Fitting a nanobody to a DUF192 domain

This site asks a binder to handle several kinds of chemistry at once. The target, a DUF192 domain-containing protein from Betaproteobacteria, presents a loop with backbone groups available for hydrogen bonding, flanked by aromatic rings and by a helical stretch mixing leucines with arginine. Both the structures and the effects on binding are computed, and neither has been tested experimentally.

The target: MTSKANTIIHDSTGQALVTKLRHADSYFTRLRGLIGSPPLALQEGILISPCKQVHTHFMKYSIDVVFLDKHLTVINKIEAMPPWRVSSYVAVARYVLELPAYTAQDLEPADQLRLETR

The starting nanobody: EVQLVESGGGLVQPGGSLRLSCAASDYTFSTYAMGWYRQAPGKGREFVAAIRVSGDTYYADSVKGRFTISRDNSKNTVYLQMNSLRAEDTAVYYCAALNEDTGAVDYWGQGTQVTVSS

Computed backbone of the complex, before any changes:
Amino acid sequence: MTSKANTIIHDSTGQALVTKLRHADSYFTRLRGLIGSPPLALQEGILISPCKQVHTHFMKYSIDVVFLDKHLTVINKIEAMPPWRVSSYVAVARYVLELPAYTAQDLEPADQLRLETR
Amino acid sequence: EVQLVESGGGLVQPGGSLRLSCAASDYTFSTYAMGWYRQAPGKGREFVAAIRVSGDTYYADSVKGRFTISRDNSKNTVYLQMNSLRAEDTAVYYCAALNEDTGAVDYWGQGTQVTVSS
Repeated sequence: MTSKANTIIHDSTGQALVTKLRHADSYFTRLRGLIGSPPLALQEGILISPCKQVHTHFMKYSIDVVFLDKHLTVINKIEAMPPWRVSSYVAVARYVLELPAYTAQDLEPADQLRLETR
Repeated sequence: EVQLVESGGGLVQPGGSLRLSCAASDYTFSTYAMGWYRQAPGKGREFVAAIRVSGDTYYADSVKGRFTISRDNSKNTVYLQMNSLRAEDTAVYYCAALNEDTGAVDYWGQGTQVTVSS
């Protein structure tokens, strides 16, 4: 449904959280050429689907992790998740949005996100 | 769909050894990093060891020098050799399939009990 969208908007503010969105199908979207990918730059993000739990092993930097339900409503977030951690399992999550650390500071549970193509 | 089945747990005295195995049901095993985690009663699930697709290994400080992770892709199996076991190693041990690109934890095993007691 939302493949090809490149932008994530925070509805209440109208601000773009991500303008260079990468979609990651959690099962078979991985390519060996992506192993060891560089850190997320500003305005980049990864939307993982389906996903209910993440790890930061093998990372050298912290990231923000946002758990989203099937409607892209924020369930909760982990700010600056350090390397070598595993998140809680979030049963109601359908998506996880990974962002550079501290880019999700204004997101709160129940906030609505939307995908756009630009 | 991947199923992960752990085996090799049991009751062992302090200073003893056990070898855990985690067999995967799916040929995509070779595309995942594999991890071992453990959960003691009343505690959160903690990282023990991981092995990347490349073969690189990583260990929690608490197990370095005592535990060795290895994998055999021809058998779709990851192993955890646990030596010099201590009471603090008592836990349910879980294996997990870790997506190296996205950070998703795609699959968990059901766990195997390790009990270190005199």

Numbering runs sequentially along each chain, without an antibody scheme. In the starting model, the binder's CDR3 makes backbone hydrogen bonds to target Gln53 and His55, while CDR1, CDR2 and framework side chains gather around target His57, Phe58 and Trp84.

The first candidate changes binder Ala104 to Val, and is predicted to be a large regression from the starting design. This CDR3 alanine lightly brushes target Ile48, Cys51 and Gln53 through His55. With valine there is no reliable placement of the binder, which suggests too little room for a branched side chain.

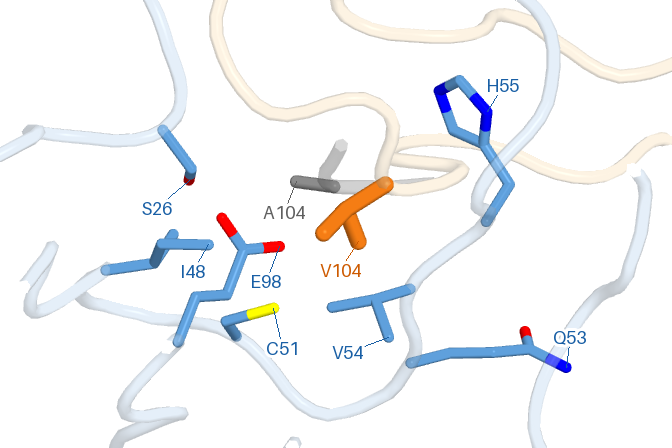
Ala104 to Val, overlaid on the earlier pose near target Ile48, Cys51 and Val54, with the old side chain gray, the new one orange and target residues blue. Only one of the repeated predictions is pictured each time, with dashes for its possible hydrogen bonds; only those that persist from model to model count as bonds in the text.

Next is binder Leu98 to Ala, predicted to give a looser binder than the starting design. The CDR3 leucine rests against target His55, and the alanine version does not settle into a trustworthy pose. A methyl group probably leaves the ring poorly covered.

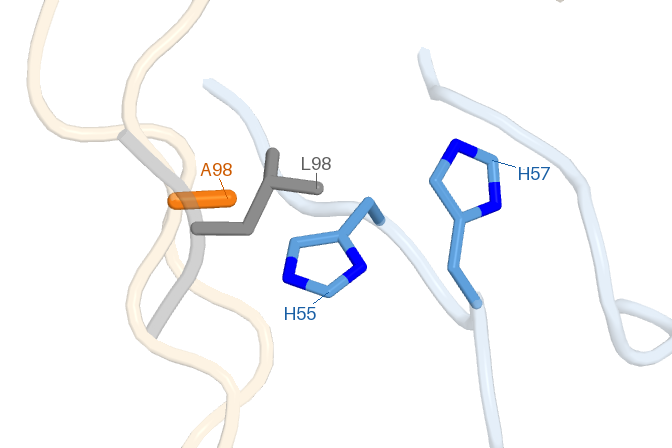
Leu98 to Ala, with target His55 and His57.

When you change binder Val53 to Pro, predicted affinity falls. This CDR2 valine has no persistent target contact, and the proline complex is too uncertain to read, so contacts do not explain the loss.

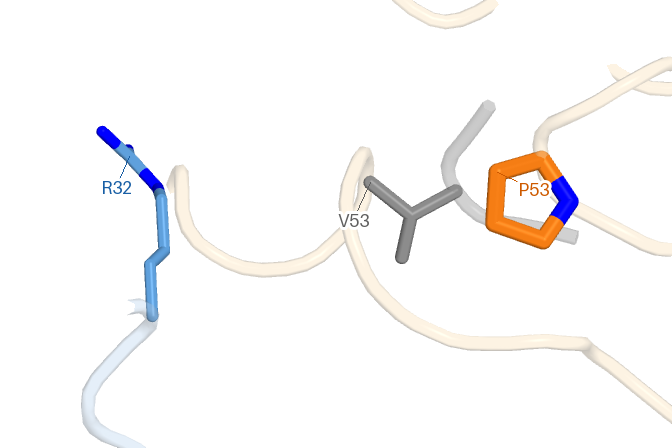
Val53 to Pro, with target Arg32.

Together, binder Thr31 to Gly and Leu98 to Phe push predicted binding downward. Thr31, in CDR1, only grazes target Arg30, while Leu98 lies against target His55. The double mutant has no dependable pose, and this candidate cannot separate the two effects.

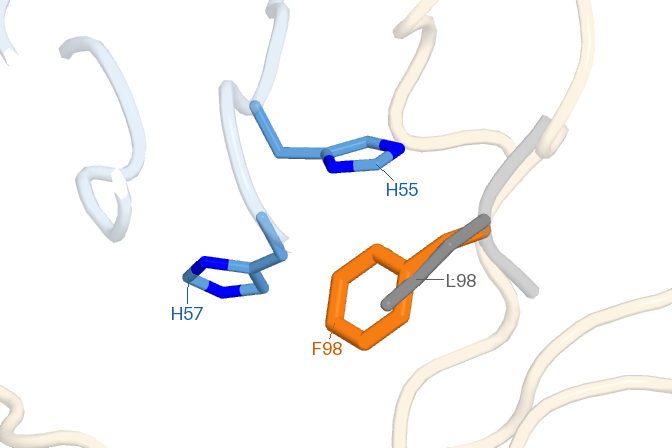
Leu98 to Phe in the double mutant, with target His55 and His57.

With binder Val105 to Tyr, predicted binding comes out weaker than for the starting design. The CDR3 valine pairs its backbone with target Gln53 and nestles against Gln53, Val54 and His55. Tyrosine leaves the binding mode unresolved, perhaps because its long, rigid ring cannot fit while the backbones stay paired.

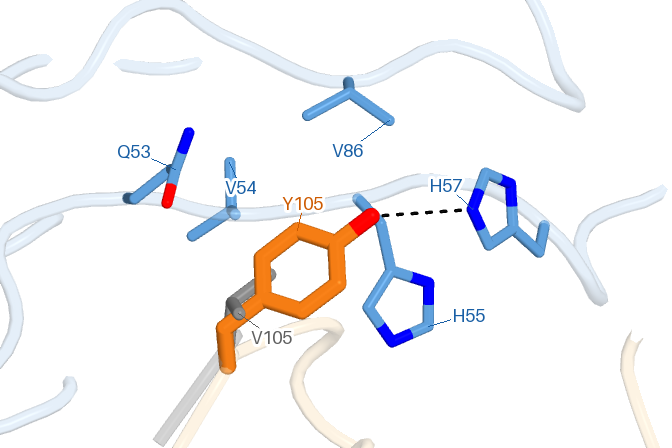
Val105 to Tyr, with target Gln53, Val54, His55 and Val86.

Binder Leu98 to Phe, now alone, is a predicted regression. The leucine contact with target His55 again gives way to an uncertain complex, so this mutation does harm without any change at Thr31. Since alanine also loses, the position seems to need leucine's particular size and shape.

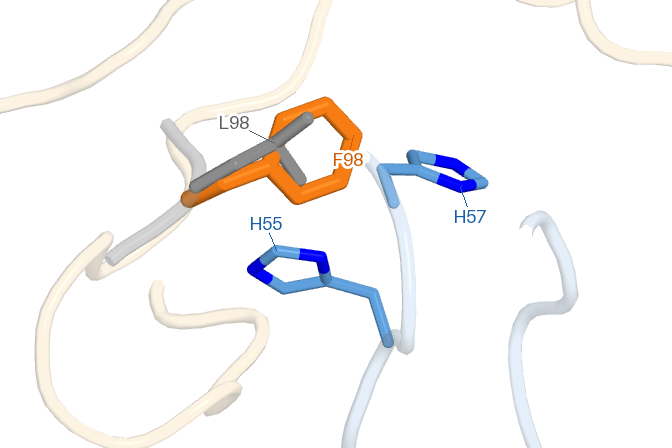
Leu98 to Phe alone, with target His55 and His57.

The next candidate is binder Ala50 to Ile, predicted to bind more tightly than the starting design. In CDR2, alanine touches only target Phe58, whereas isoleucine also reaches His57. The extra hydrocarbon plausibly fills space beside the two rings. Ile50 is carried forward in the best design so far.

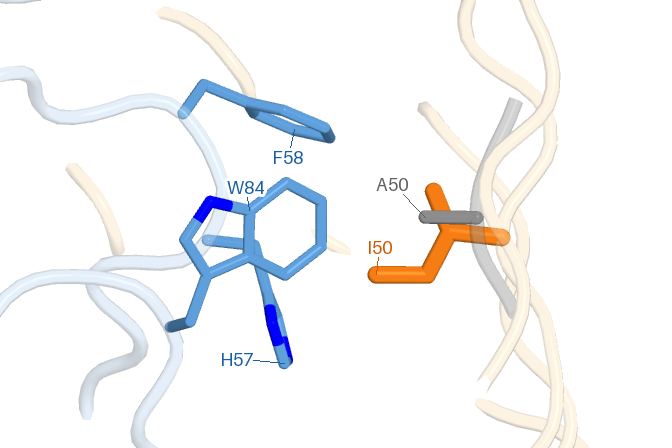
Ala50 to Ile, with target His57, Phe58 and Trp84.

When you add binder Ala33 to Val and Leu98 to Asn to that design, predicted affinity falls steeply. Ala33, in CDR1, sits against target Phe58, and Leu98 against target His55, but the mutant cannot be placed with confidence. Crowding at the first site or polarity at the second could be responsible, as neither is tested alone.

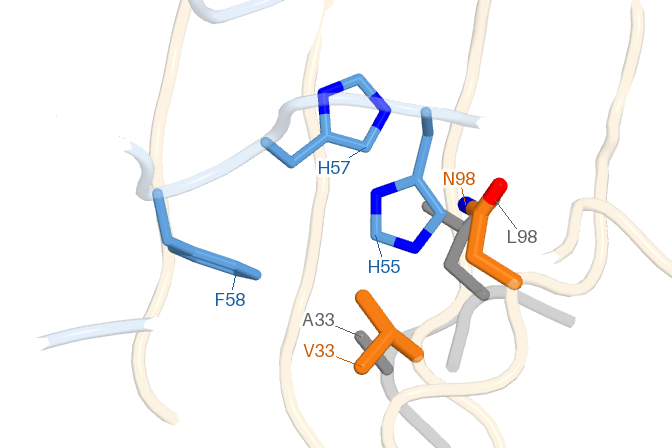
Ala33 to Val and Leu98 to Asn, with target His55, His57 and Phe58.

Binder Asn99 to Asp and Asp101 to Tyr, both in CDR3, push predicted binding upward. Asp99 keeps the asparagine's backbone hydrogen bond to target His55 and adds a salt bridge to target Arg30, which also gains one from binder Asp106. Asp101 lies against target Arg32 in the preceding model, whereas Tyr101 skims Arg30 and Gly33 through Ile35. Binder Tyr37 loses its packing against target His57, and binder Thr102 its contact with target Ala24. Charge pairing is an attractive explanation, but the credit belongs to the two mutations jointly, and both are kept.

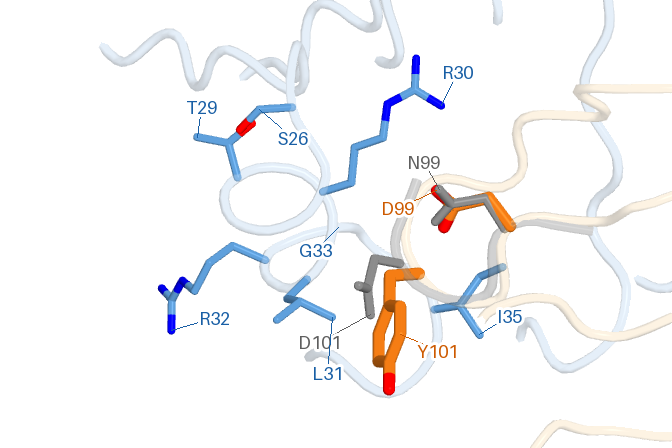
Asn99 to Asp and Asp101 to Tyr, with target Arg30, Leu31, Arg32 and Ile35.

With binder Ala104 to Asn, predicted binding comes out much weaker than for the best design so far. Alanine lies just within reach of target Arg30, Ile48, Cys51 and Gln53 through His55, and asparagine yields no credible pose. As with valine, added bulk is the likely trouble.

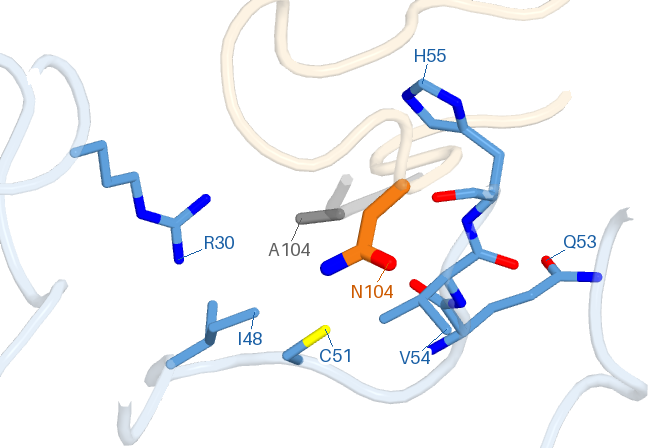
Ala104 to Asn, overlaid on the earlier pose near target Arg30, Ile48, Cys51 and Val54.

Binder Val105 to Ile is a predicted improvement on the best design so far. Isoleucine preserves the backbone pairing with target Gln53 and the contacts with Gln53, Val54 and His55, and extends to Val86. One more carbon apparently reaches additional nonpolar surface without the disruption a tyrosine ring causes. Ile105 is kept.

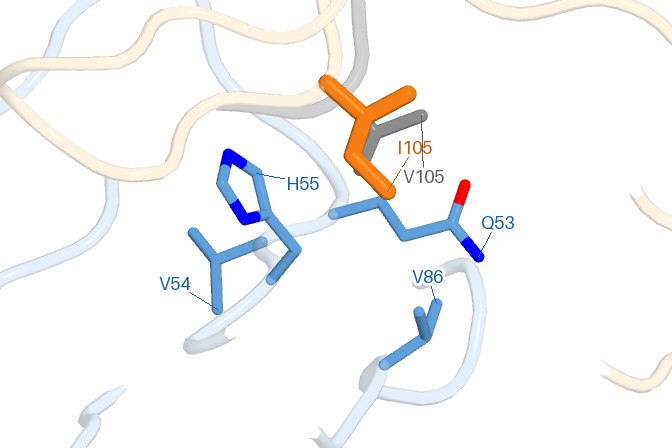
Val105 to Ile, with target Gln53, Val54, His55 and Val86.

Binder Ala104 to Asn is then evaluated with Ile105 present, and is predicted to bind far more loosely than the best design so far. This time there is a readable pose: in place of alanine's light contacts, asparagine hydrogen bonds to the backbone of target Pro50 and presses against Cys51. That bond evidently fails to repay what is probably the cost of fitting a larger, polar group here.

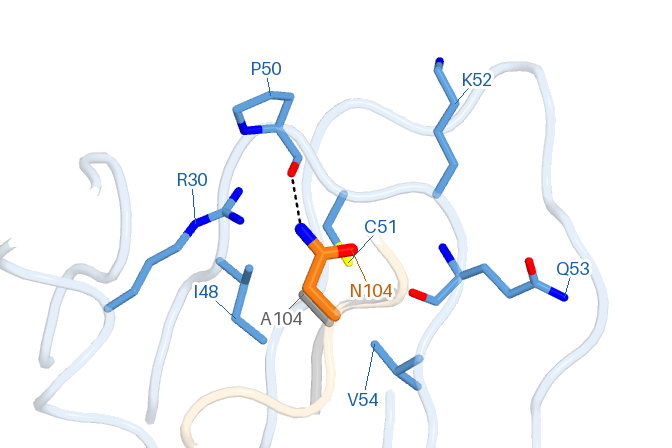
Ala104 to Asn in the Ile105 design, with target Ile48, Pro50 and Cys51.

When you change binder Ala104 to Phe, predicted affinity falls sharply. Where alanine just clears target Ile48, Cys51 and Val54, the ring leaves no convincing arrangement. Branched, polar and aromatic replacements all lose heavily, pointing to size as the shared problem.

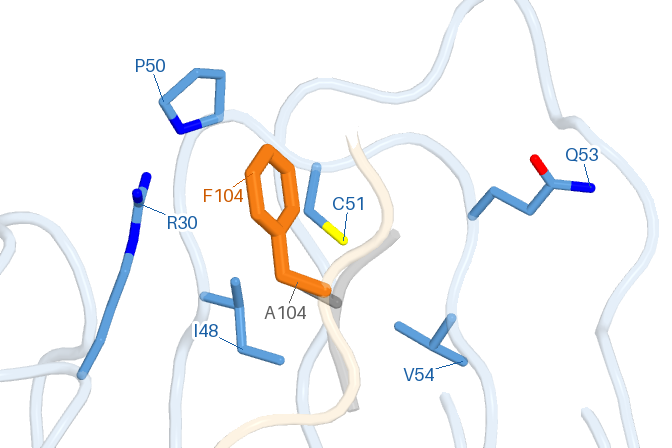
Ala104 to Phe, with target Ile48, Cys51 and Val54.

Binder Tyr101 to Phe leaves predicted binding essentially where it is. In the best design so far, tyrosine lies against target Leu31 and Leu34. Phenylalanine retains the Leu31 contact and makes backbone hydrogen bonds with Leu34 and Ile35. The hydroxyl seems dispensable, but without a gain Tyr101 stays.

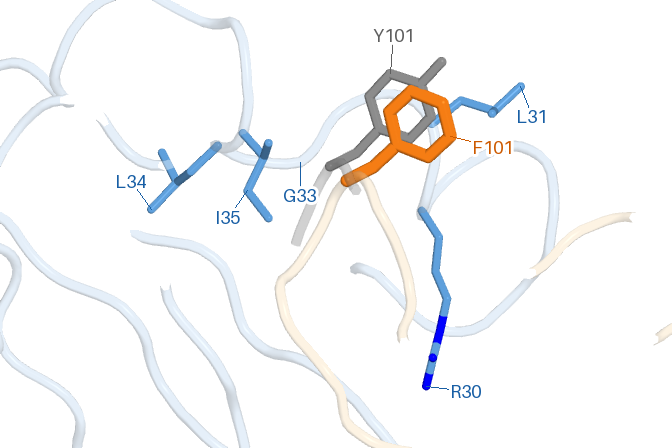
Tyr101 to Phe, with target Leu31, Leu34 and Ile35.

With binder Glu100 to Pro, predicted binding comes out far weaker than for the best design so far. Glutamate only grazes target Phe58, and proline only grazes target Ile35, so contacts explain little. Proline may restrict the CDR3 backbone in a way the bound loop cannot tolerate.

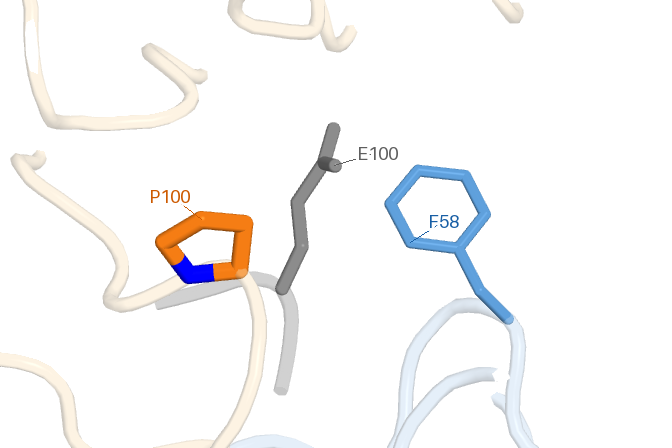
Glu100 to Pro, with target Phe58.

Binder Gly103 to Tyr is a large predicted regression. The CDR3 glycine's backbone hydrogen bond to target His55 survives, and the ring adds contacts with target His55, Met59 and Glu98. Binder Tyr32 also gains a hydrogen bond and packing with target Arg30, and binder Thr102 regains target Ala24. The loss despite these additions may mean that a side chain here strains the loop.

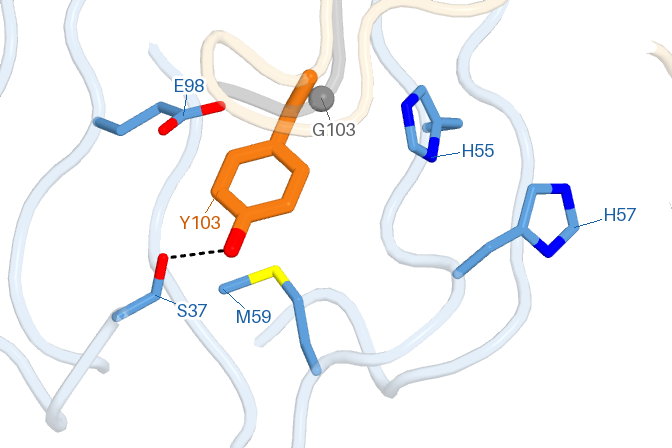
Gly103 to Tyr, with target His55, Met59 and Glu98.

Next comes binder Gly103 to Gln, predicted to bind much more loosely than the best design so far. Glutamine also keeps the backbone bond to target His55, and leans against His55 and Met59. That a flexible side chain loses too suggests a need for glycine's small size or backbone freedom.

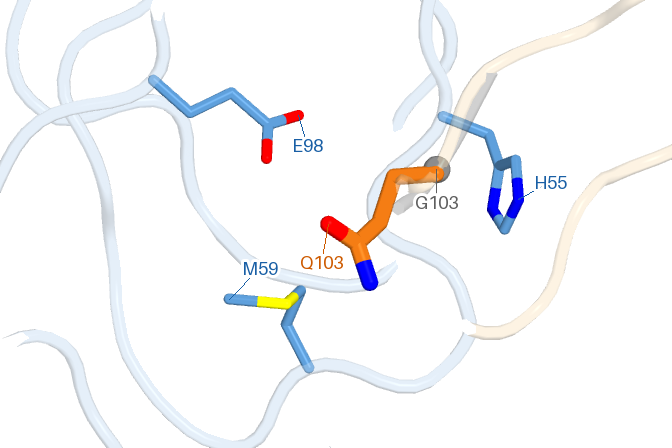
Gly103 to Gln, with target His55, Met59 and Glu98.

When you change binder Ile105 to Arg, predicted affinity falls a long way. Isoleucine's backbone pairing with target Gln53 and its fit against Val54, His55 and Val86 give way to an indeterminate pose. A long, charged side chain probably suits this largely nonpolar patch poorly, and Ile105 remains.

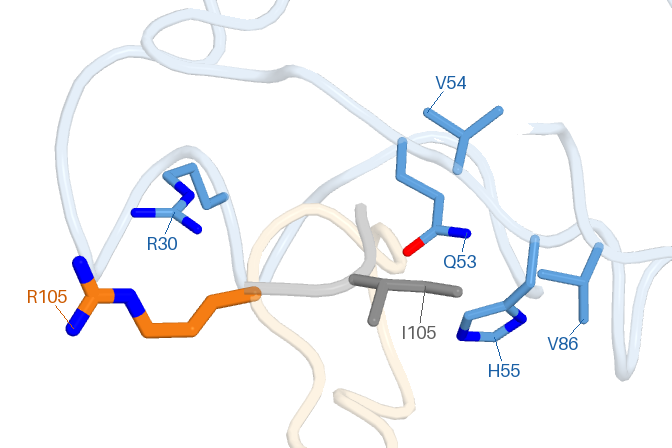
Ile105 to Arg, with target Gln53, Val54, His55 and Val86.

The best design overall carries Ala50 to Ile, Asn99 to Asp, Asp101 to Tyr and Val105 to Ile. It is predicted to bind far better than the starting nanobody, although its modelled interface is only moderately certain.

The final sequence: EVQLVESGGGLVQPGGSLRLSCAASDYTFSTYAMGWYRQAPGKGREFVAIIRVSGDTYYADSVKGRFTISRDNSKNTVYLQMNSLRAEDTAVYYCAALDEYTGAIDYWGQGTQVTVSS

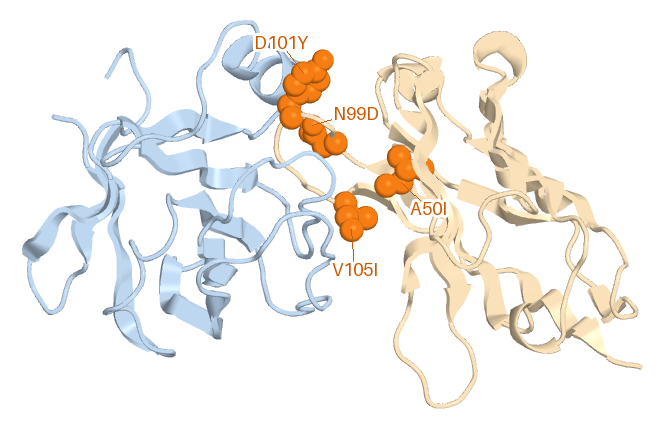
The whole final complex, with the target pale blue, the binder pale orange and side chains that differ from the start as orange spheres.

For this target, the predictions favor a CDR3 whose backbone bonds to target His55 through binder positions 99 and 103, and to target Gln53 through position 105. On the binder, they favor glycine at 103, alanine at 104 and medium aliphatic side chains nearby: leucine at 98 against target His55, isoleucine at 105 reaching target Val86, and isoleucine at 50 against target His57 and Phe58. Binder Tyr37, Phe47, Tyr58 and Trp108 supply an aromatic rim, though they are never varied. Binder Asp99 and Asp106 pair with target Arg30, and either tyrosine or phenylalanine serves at 101 beside target Leu31, but the acid at 99 and the ring at 101 are supported only as a pair. The predictions argue against enlarging binder positions 103 or 104, even when that adds contacts, against tyrosine or arginine at 105, against alanine or phenylalanine at 98, and against proline at 53 or 100.